Student: The target is an HMA domain-containing protein from unclassified Candidatus Micrarchaeota, possibly just one domain of it.

Target sequence: MKKKVGIIGMTCHSCETLLTEAALEVKGVSSARADAKKGVLEVEVENAAALRNVFKAVEESGYSVKGVE

Starting nanobody sequence: QVQLVESGGGLVQAGGSLKVSCAASGRTFSRYSMAWFRQAPGKEREFVSGINVGGRTYYADSVKGRFTISRDNTKNTVSLQMDSLKPEDTAVYYCAALPGDMSELDEEELYIYWGQGTQVTVSS

A model of the two together, with the target as the first chain:
Amino acid sequence: MKKKVGIIGMTCHSCETLLTEAALEVKGVSSARADAKKGVLEVEVENAAALRNVFKAVEESGYSVKGVE
Amino acid sequence: QVQLVESGGGLVQAGGSLKVSCAASGRTFSRYSMAWFRQAPGKEREFVSGINVGGRTYYADSVKGRFTISRDNTKNTVSLQMDSLKPEDTAVYYCAALPGDMSELDEEELYIYWGQGTQVTVSS
Repeated sequence: MKKKVGIIGMTCHSCETLLTEAALEVKGVSSARADAKKGVLEVEVENAAALRNVFKAVEESGYSVKGVE
Repeated sequence: QVQLVESGGGLVQAGGSLKVSCAASGRTFSRYSMAWFRQAPGKEREFVSGINVGGRTYYADSVKGRFTISRDNTKNTVSLQMDSLKPEDTAVYYCAALPGDMSELDEEELYIYWGQGTQVTVSS
């Protein structure tokens, strides 16, 4: 499943790298790319549990989830 | 971290009303979509009602017109007003939180934070 996760607080390139790496460490995530200009984290997730764990990784990294498209 | 504590459960006669509430503590309650789930003895947990960040409400068909969900971001609470209660509404009611403004609130697997539950018993 491809998901665009809206992110609050991602404003710089190092933020993109941090969040991309955190998302890729989640079990069931096959790809991730954070884009600070769009304020989104694009992920490919296996199931709903993987997506939940992406949300958790976002919060643990110090950012907030705005929503999912 | 968000901690959720339910209250307001109890025993009520069929046709009666009860309000359950969920108090949230921790950061940024206003950035979470909130839901109520319930689990009756011997049954799977099921979605009851949800309210997203923007205030849009959602109801399972079995409770539409009888239950009303609301939130108060200044008190960090979500409440479920339950009217016209039936014995079939007997269950443990759980509050749950999902970060962000979501359009589908009935997917149990997406919820990060869960309360311990409050018992609602409807007698005939």

Tutor: Every structure and every change in binding here is a prediction, not a measurement.

Student: Numbering sequentially along each chain, is binding lost with the nanobody swaps p.Met102Thr and p.Ile112Val?

Tutor: No, it's predicted to improve. In CDR3, Met102 lies against the target's Phe55, Gly67 and Val68, whereas the shorter threonine only grazes Val68. Val112 keeps isoleucine's contacts with Phe55 and Lys56. Nearby, the binder's Pro99 reaches Glu59, Asp101 adds a backbone hydrogen bond to Val68, and Glu104 forms a salt bridge with Lys3. The loop may be settling better, though neither swap can take sole credit. This design becomes the reference.

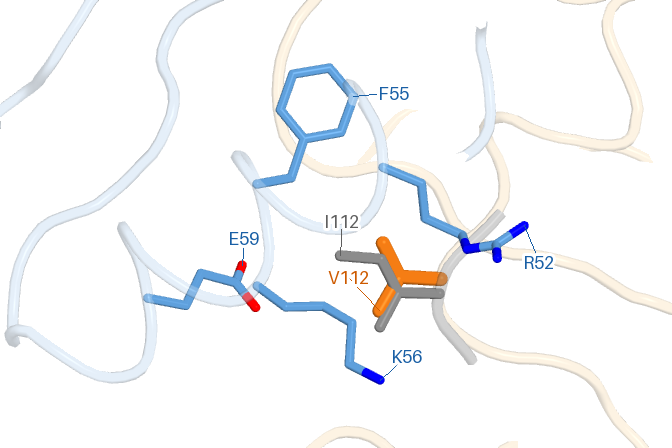
The p.Ile112Val swap beside target Arg52, Phe55, Lys56 and Glu59, with the old side chain gray, the new one orange and target residues blue. Dashes in these pictures mark polar contacts in a single prediction; only those that persist from model to model count as bonds in the text.

Student: Will the target be bound less tightly after p.Arg27Tyr, p.Arg31Met and p.Tyr32Asn?

Tutor: Yes, far less tightly, by prediction. In the reference's CDR1, Arg27 forms a salt bridge with target Glu59, Tyr32 hydrogen-bonds to that same glutamate, and Arg31 touches Ile8 and bonds to Ser64. The variant has no reliable pose. Removing positive charge and long polar side chains near an acidic residue is a plausible cause.

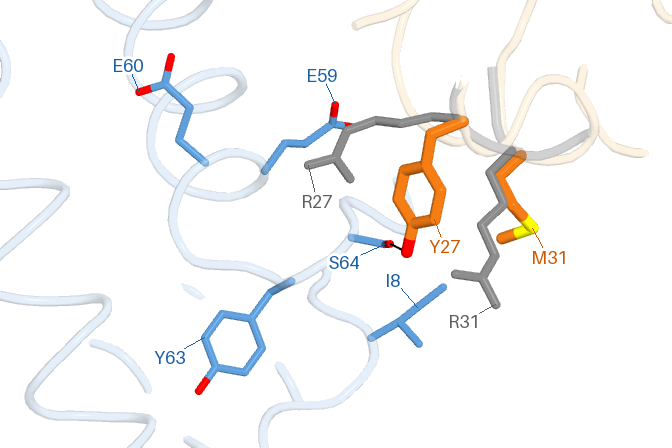
The p.Arg31Met and p.Arg27Tyr swaps with target Ile8, Glu59, Tyr63 and Ser64.

Student: Might the variant with p.Asp101Phe and p.Leu110Met be expected to bind more poorly?

Tutor: Yes, much poorer binding is expected. Yet Phe101 keeps the backbone hydrogen bonds to the target's strand at Lys66 and Val68, and Met110 adds Phe55 to leucine's contacts with Ala48 and Leu51. These contacts don't explain the drop.

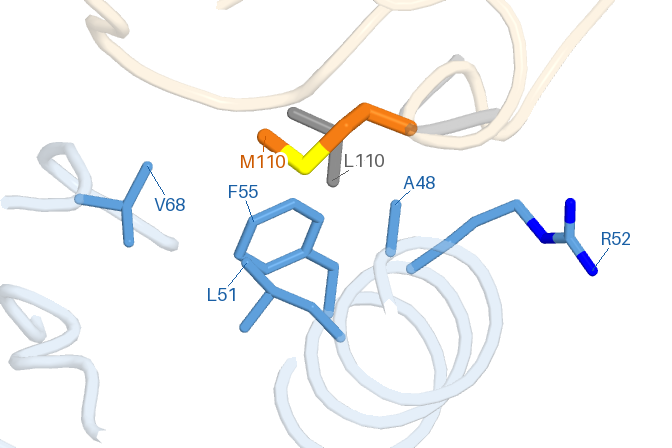
The p.Leu110Met swap with target Ala48, Leu51 and Phe55.

Student: Is binding lost with p.Tyr32Phe and p.Glu109Asn?

Tutor: Yes, predicted binding declines sharply. Without a hydroxyl, Phe32 loses steady contact with target Glu59, and the binder's Tyr113 also loses its hydrogen bond there. Asn109 keeps the Ala48 contact and backbone hydrogen bond to Arg52, but cannot form glutamate's salt bridge with that arginine. I suspect the lost bonds to Glu59, though the swaps aren't separated.

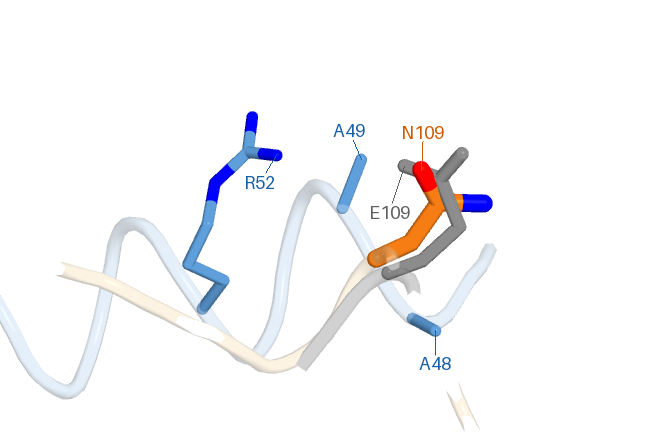
The p.Glu109Asn swap with target Ala48, Ala49 and Arg52.

Student: Will the target be bound less tightly after p.Glu107Phe and p.Leu110Phe?

Tutor: Yes, the modelled binding is much weaker, and the binder can't be placed with confidence. In the reference, both residues rest on target Ala48, and Leu110 also meets Leu51. This helical surface may have too little room for the rigid aromatic rings.

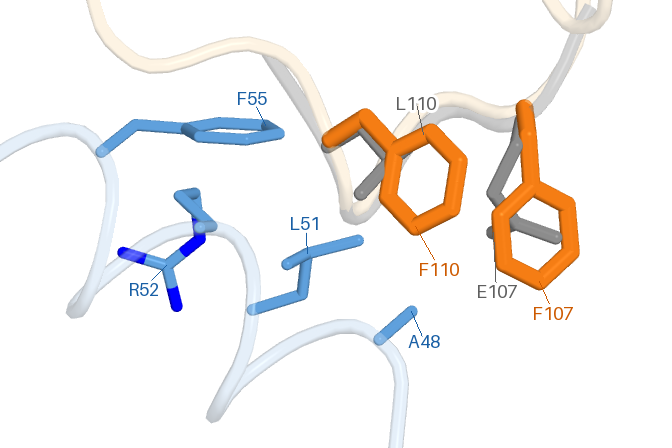
The p.Leu110Phe and p.Glu107Phe swaps with target Ala48, Leu51, Arg52 and Phe55.

Student: Should we expect poorer binding from p.Tyr32His with p.Asp101Trp?

Tutor: Yes, it should bind more poorly. Histidine preserves the hydrogen bond to target Glu59 but loses the packing that tyrosine provides there. Trp101 retains the backbone bonds to Lys66 and Val68, which don't directly involve its side chain. The reduced packing may contribute, as may replacing a small charged residue with a bulky ring.

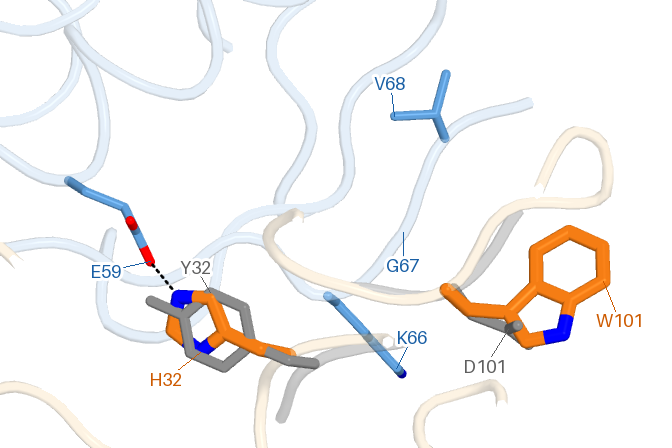
The p.Asp101Trp and p.Tyr32His swaps with target Glu59, Lys66, Gly67 and Val68.

Student: Is binding lost with p.Arg31His and p.Pro99Met?

Tutor: Yes, a steep decline is predicted, with no dependable pose. The reference's Pro99 nestles against target Phe55, Glu59 and Val65, between helix and strand, and its ring restricts the loop's backbone. Flexible methionine may give up that shape, while histidine may fall short of Ile8 and Ser64, which Arg31 reaches.

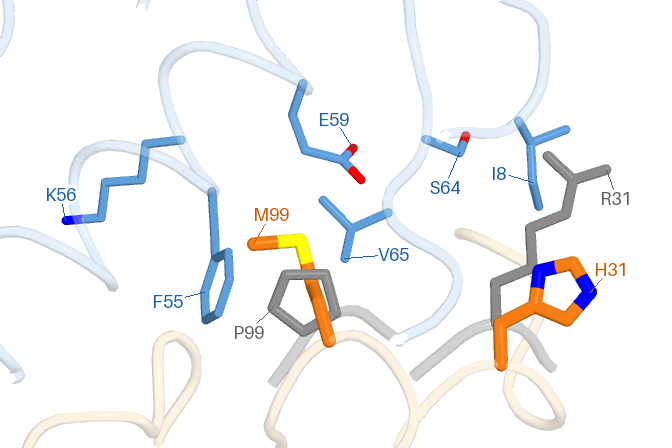
The p.Pro99Met and p.Arg31His swaps with target Ile8, Phe55, Glu59, Ser64 and Val65.

Student: Will the target be held less tightly after p.Gly100Leu and p.Glu109Ile?

Tutor: Yes, far less tightly in the prediction. Gly100 only skims the target's strand, whereas leucine presses against Phe55, Gly67 and Val68. Ile109 adds Ala49 and keeps the backbone bond to Arg52, but drops the salt bridge. Meanwhile, Asp101 loses its backbone bonds to Lys66 and Val68, and Glu104 its salt bridge to Lys3. The leucine may be wedging the loop away from the strand, trading backbone pairing for hydrophobic contact.

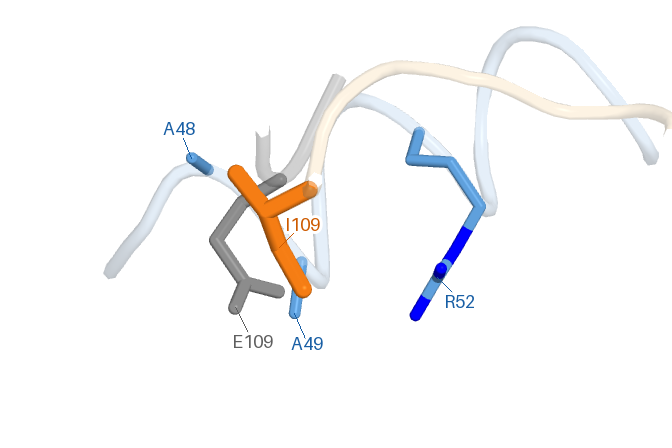
The p.Glu109Ile swap with target Ala48, Ala49 and Arg52.

Student: Might the p.Asp101Pro and p.Tyr111Met variant be expected to bind more poorly?

Tutor: Yes, it should bind far worse, and its pose is uncertain. The reference's Tyr111 only brushes target Arg52, but Asp101 pairs its backbone with Lys66 and Val68. Proline has no amide hydrogen to donate and constrains the chain, so disrupted pairing is a reasonable guess.

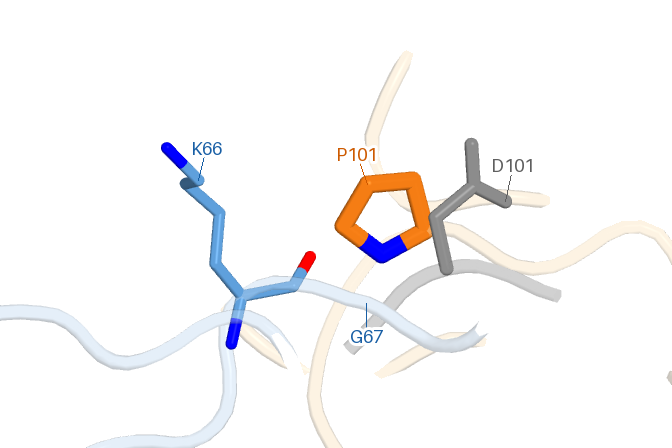
The p.Asp101Pro swap with target Lys66 and Gly67.

Student: Is binding lost with p.Gly55Leu and p.Glu109Asp?

Tutor: No, a gain is predicted. The binder's position 55, in CDR2, makes no lasting target contact with either residue. Asp109 keeps the Ala48 contact and backbone bond to Arg52 and adds Ala49, but the shorter acid loses the salt bridge. That bridge therefore seems dispensable, though the contacts don't show which swap helps. Both carry forward into the new reference.

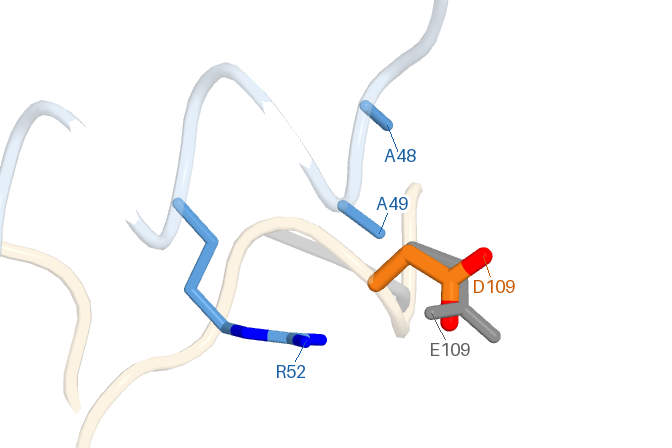
The p.Glu109Asp swap with target Ala48, Ala49 and Arg52.

Student: Will the target be bound less tightly after p.Arg27Leu, p.Leu110Tyr and p.Tyr111Glu?

Tutor: Yes, predicted binding is far weaker, with no convincing pose. In this reference, Arg27 forms a salt bridge with target Glu59 and hydrogen-bonds to Ser64 and the backbone of Tyr63, none of which a leucine side chain can do. Tyr110 may crowd Ala48 and Leu51. Tyr111 has little contact to lose, although it might support the loop.

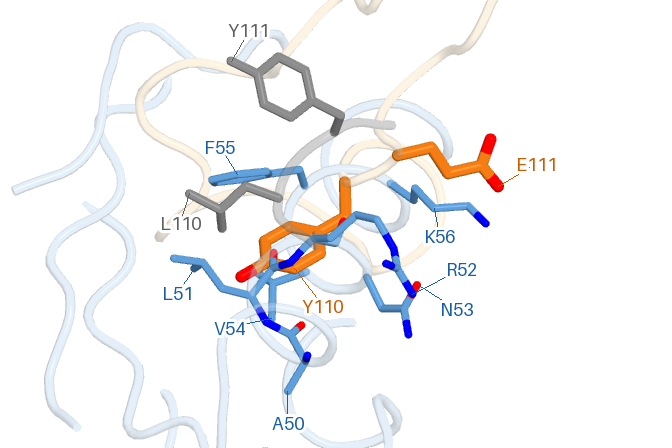
The p.Leu110Tyr and p.Tyr111Glu swaps, overlaid on the reference pose, with target Leu51, Arg52 and Phe55.

Student: Is poorer binding to be expected with p.Glu104Gln and p.Tyr111Arg?

Tutor: Yes, much poorer binding is expected, and no trustworthy pose emerges. Neutral glutamine cannot maintain Glu104's salt bridge with target Lys3, and Arg111 would bring positive charge close to target Arg52. Both could be electrostatically costly, but that is only inference.

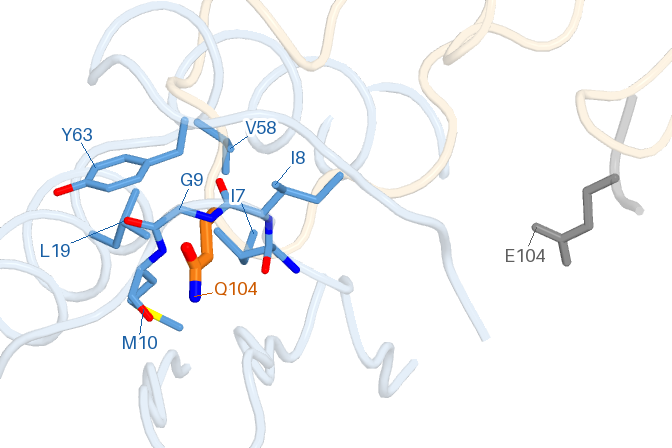
The p.Glu104Gln swap, overlaid on the reference pose, with target Ile7, Ile8, Met10 and Tyr63.

Student: Is binding lost with p.Gly54Ser, p.Thr102Met and p.Ser103Asn?

Tutor: No, predicted binding strengthens. Binder positions 54 and 103 have no steady target contact before or after. Where threonine only grazes Val68, the restored methionine spans Phe55, Gly67 and Val68. That hydrophobic packing plausibly helps, though an earlier design improves while giving it up, and the other swaps could act indirectly. The gain comes despite Arg27 losing its Glu59 salt bridge and its bonds to Tyr63 and Ser64. This design is now the reference.

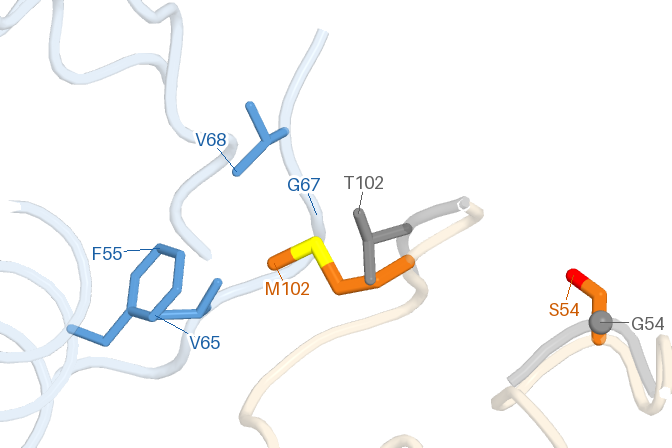
The p.Thr102Met and p.Gly54Ser swaps with target Phe55, Val65, Gly67 and Val68.

Student: Will the target be bound less tightly after p.Arg31Lys, p.Asp109His and p.Leu110Ser?

Tutor: Yes, far less tightly as modelled, and the pose is unresolved. Arg31 now makes only glancing contact with target Ile8, Ser64 and Val65, and lysine keeps its charge. The likelier trouble is at the helix: small, polar serine would forfeit leucine's packing on Ala48 and Leu51, while histidine replaces the acid beside Arg52.

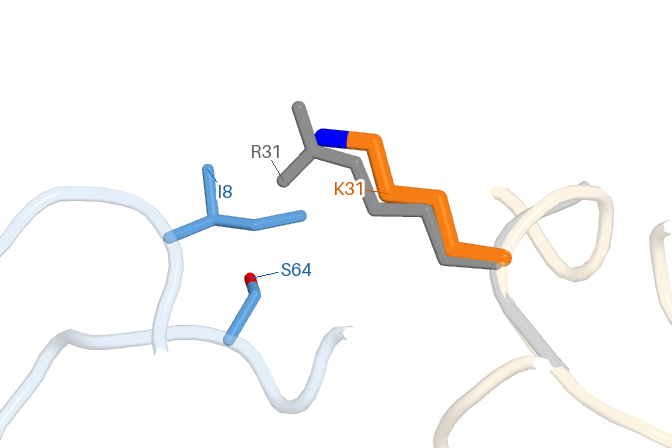
The p.Arg31Lys swap, overlaid on the reference pose, with target Ile8 and Ser64.

Student: Might the variant with p.Arg27Asn, p.Asp109Glu and p.Tyr113Phe be expected to bind more poorly?

Tutor: Yes, it should bind much more poorly, even though Glu109 regains the salt bridge with target Arg52. Asn27 loses arginine's packing against Glu59 and hydrogen bond to its backbone. Phe113 lacks the hydroxyl that bonds to Glu59, and Tyr32 stops packing there too. These losses around one glutamate seem to outweigh the recovered bridge.

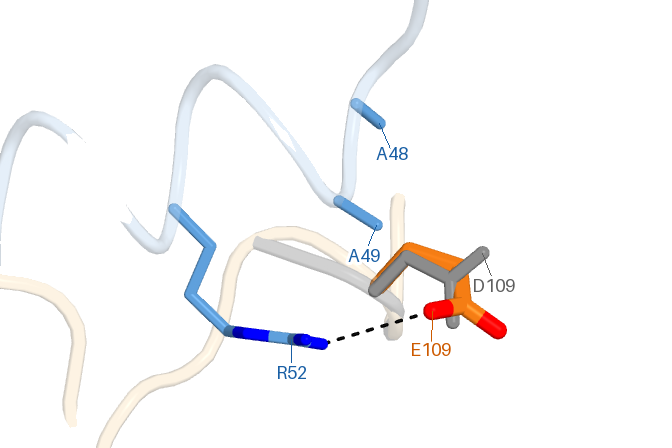
The p.Asp109Glu swap with target Ala48, Ala49 and Arg52.

Student: Is binding lost with p.Arg31Tyr and p.Gly100Arg?

Tutor: Yes, a large loss is predicted, and the binder finds no credible pose. Both original residues touch the target only lightly, Arg31 near Ile8 and Ser64, and Gly100 along Val65, Lys66 and Gly67. As with leucine at position 100, a large side chain may obstruct the loop's approach to the strand, although Tyr31 could share the blame.

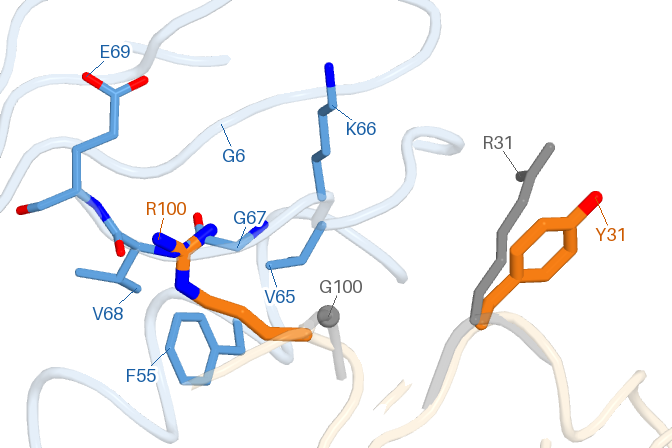
The p.Gly100Arg and p.Arg31Tyr swaps, overlaid on the reference pose, with target Phe55, Val65, Lys66, Gly67 and Val68.

Student: Which design is best overall?

Tutor: The current reference, which carries p.Gly54Ser, p.Gly55Leu, p.Ser103Asn, p.Glu109Asp and p.Ile112Val, with Met102 back as it began. It is predicted to bind far better than the starting nanobody, with a confidently modelled interface.

Final sequence: QVQLVESGGGLVQAGGSLKVSCAASGRTFSRYSMAWFRQAPGKEREFVSGINVSLRTYYADSVKGRFTISRDNTKNTVSLQMDSLKPEDTAVYYCAALPGDMNELDEEDLYVYWGQGTQVTVSS

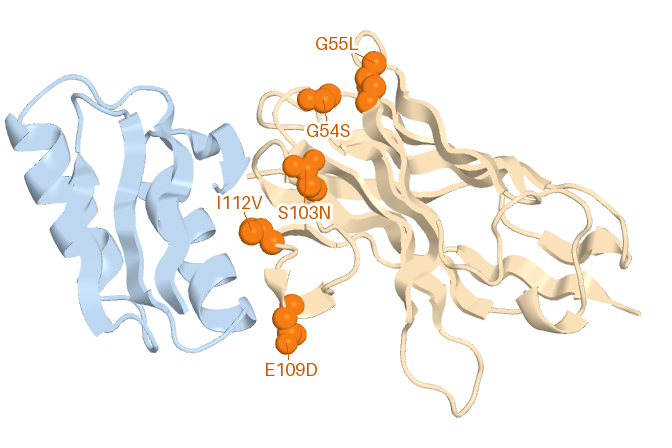
The final complex, with the target pale blue, the binder pale orange and side chains that differ from the start as orange spheres.

Student: So what does this target want from a binder?

Tutor: The predictions favor hydrophobic CDR3 side chains around the target's Phe55, supplied by Leu98, Pro99 and Met102, although threonine also works at 102. They favor backbone pairing between Asp101 and target Lys66, with glycine at 100 apparently leaving room. Target Glu59 suits hydrogen-bond donors: the hydroxyls of Tyr32 and Tyr113, with Arg27 reaching its backbone. At the helix's near end, they favor Leu110 against Ala48 and Leu51, Glu107 against Ala48, and an acid at 109 with a backbone bond to Arg52, with or without a salt bridge.

Because the swaps come in groups, the cautions for individual positions are tentative. The predictions argue against bulk at 100, aromatics or proline at 101, replacing Pro99 or Leu110, and stripping away the polar groups that hold the target's Glu59.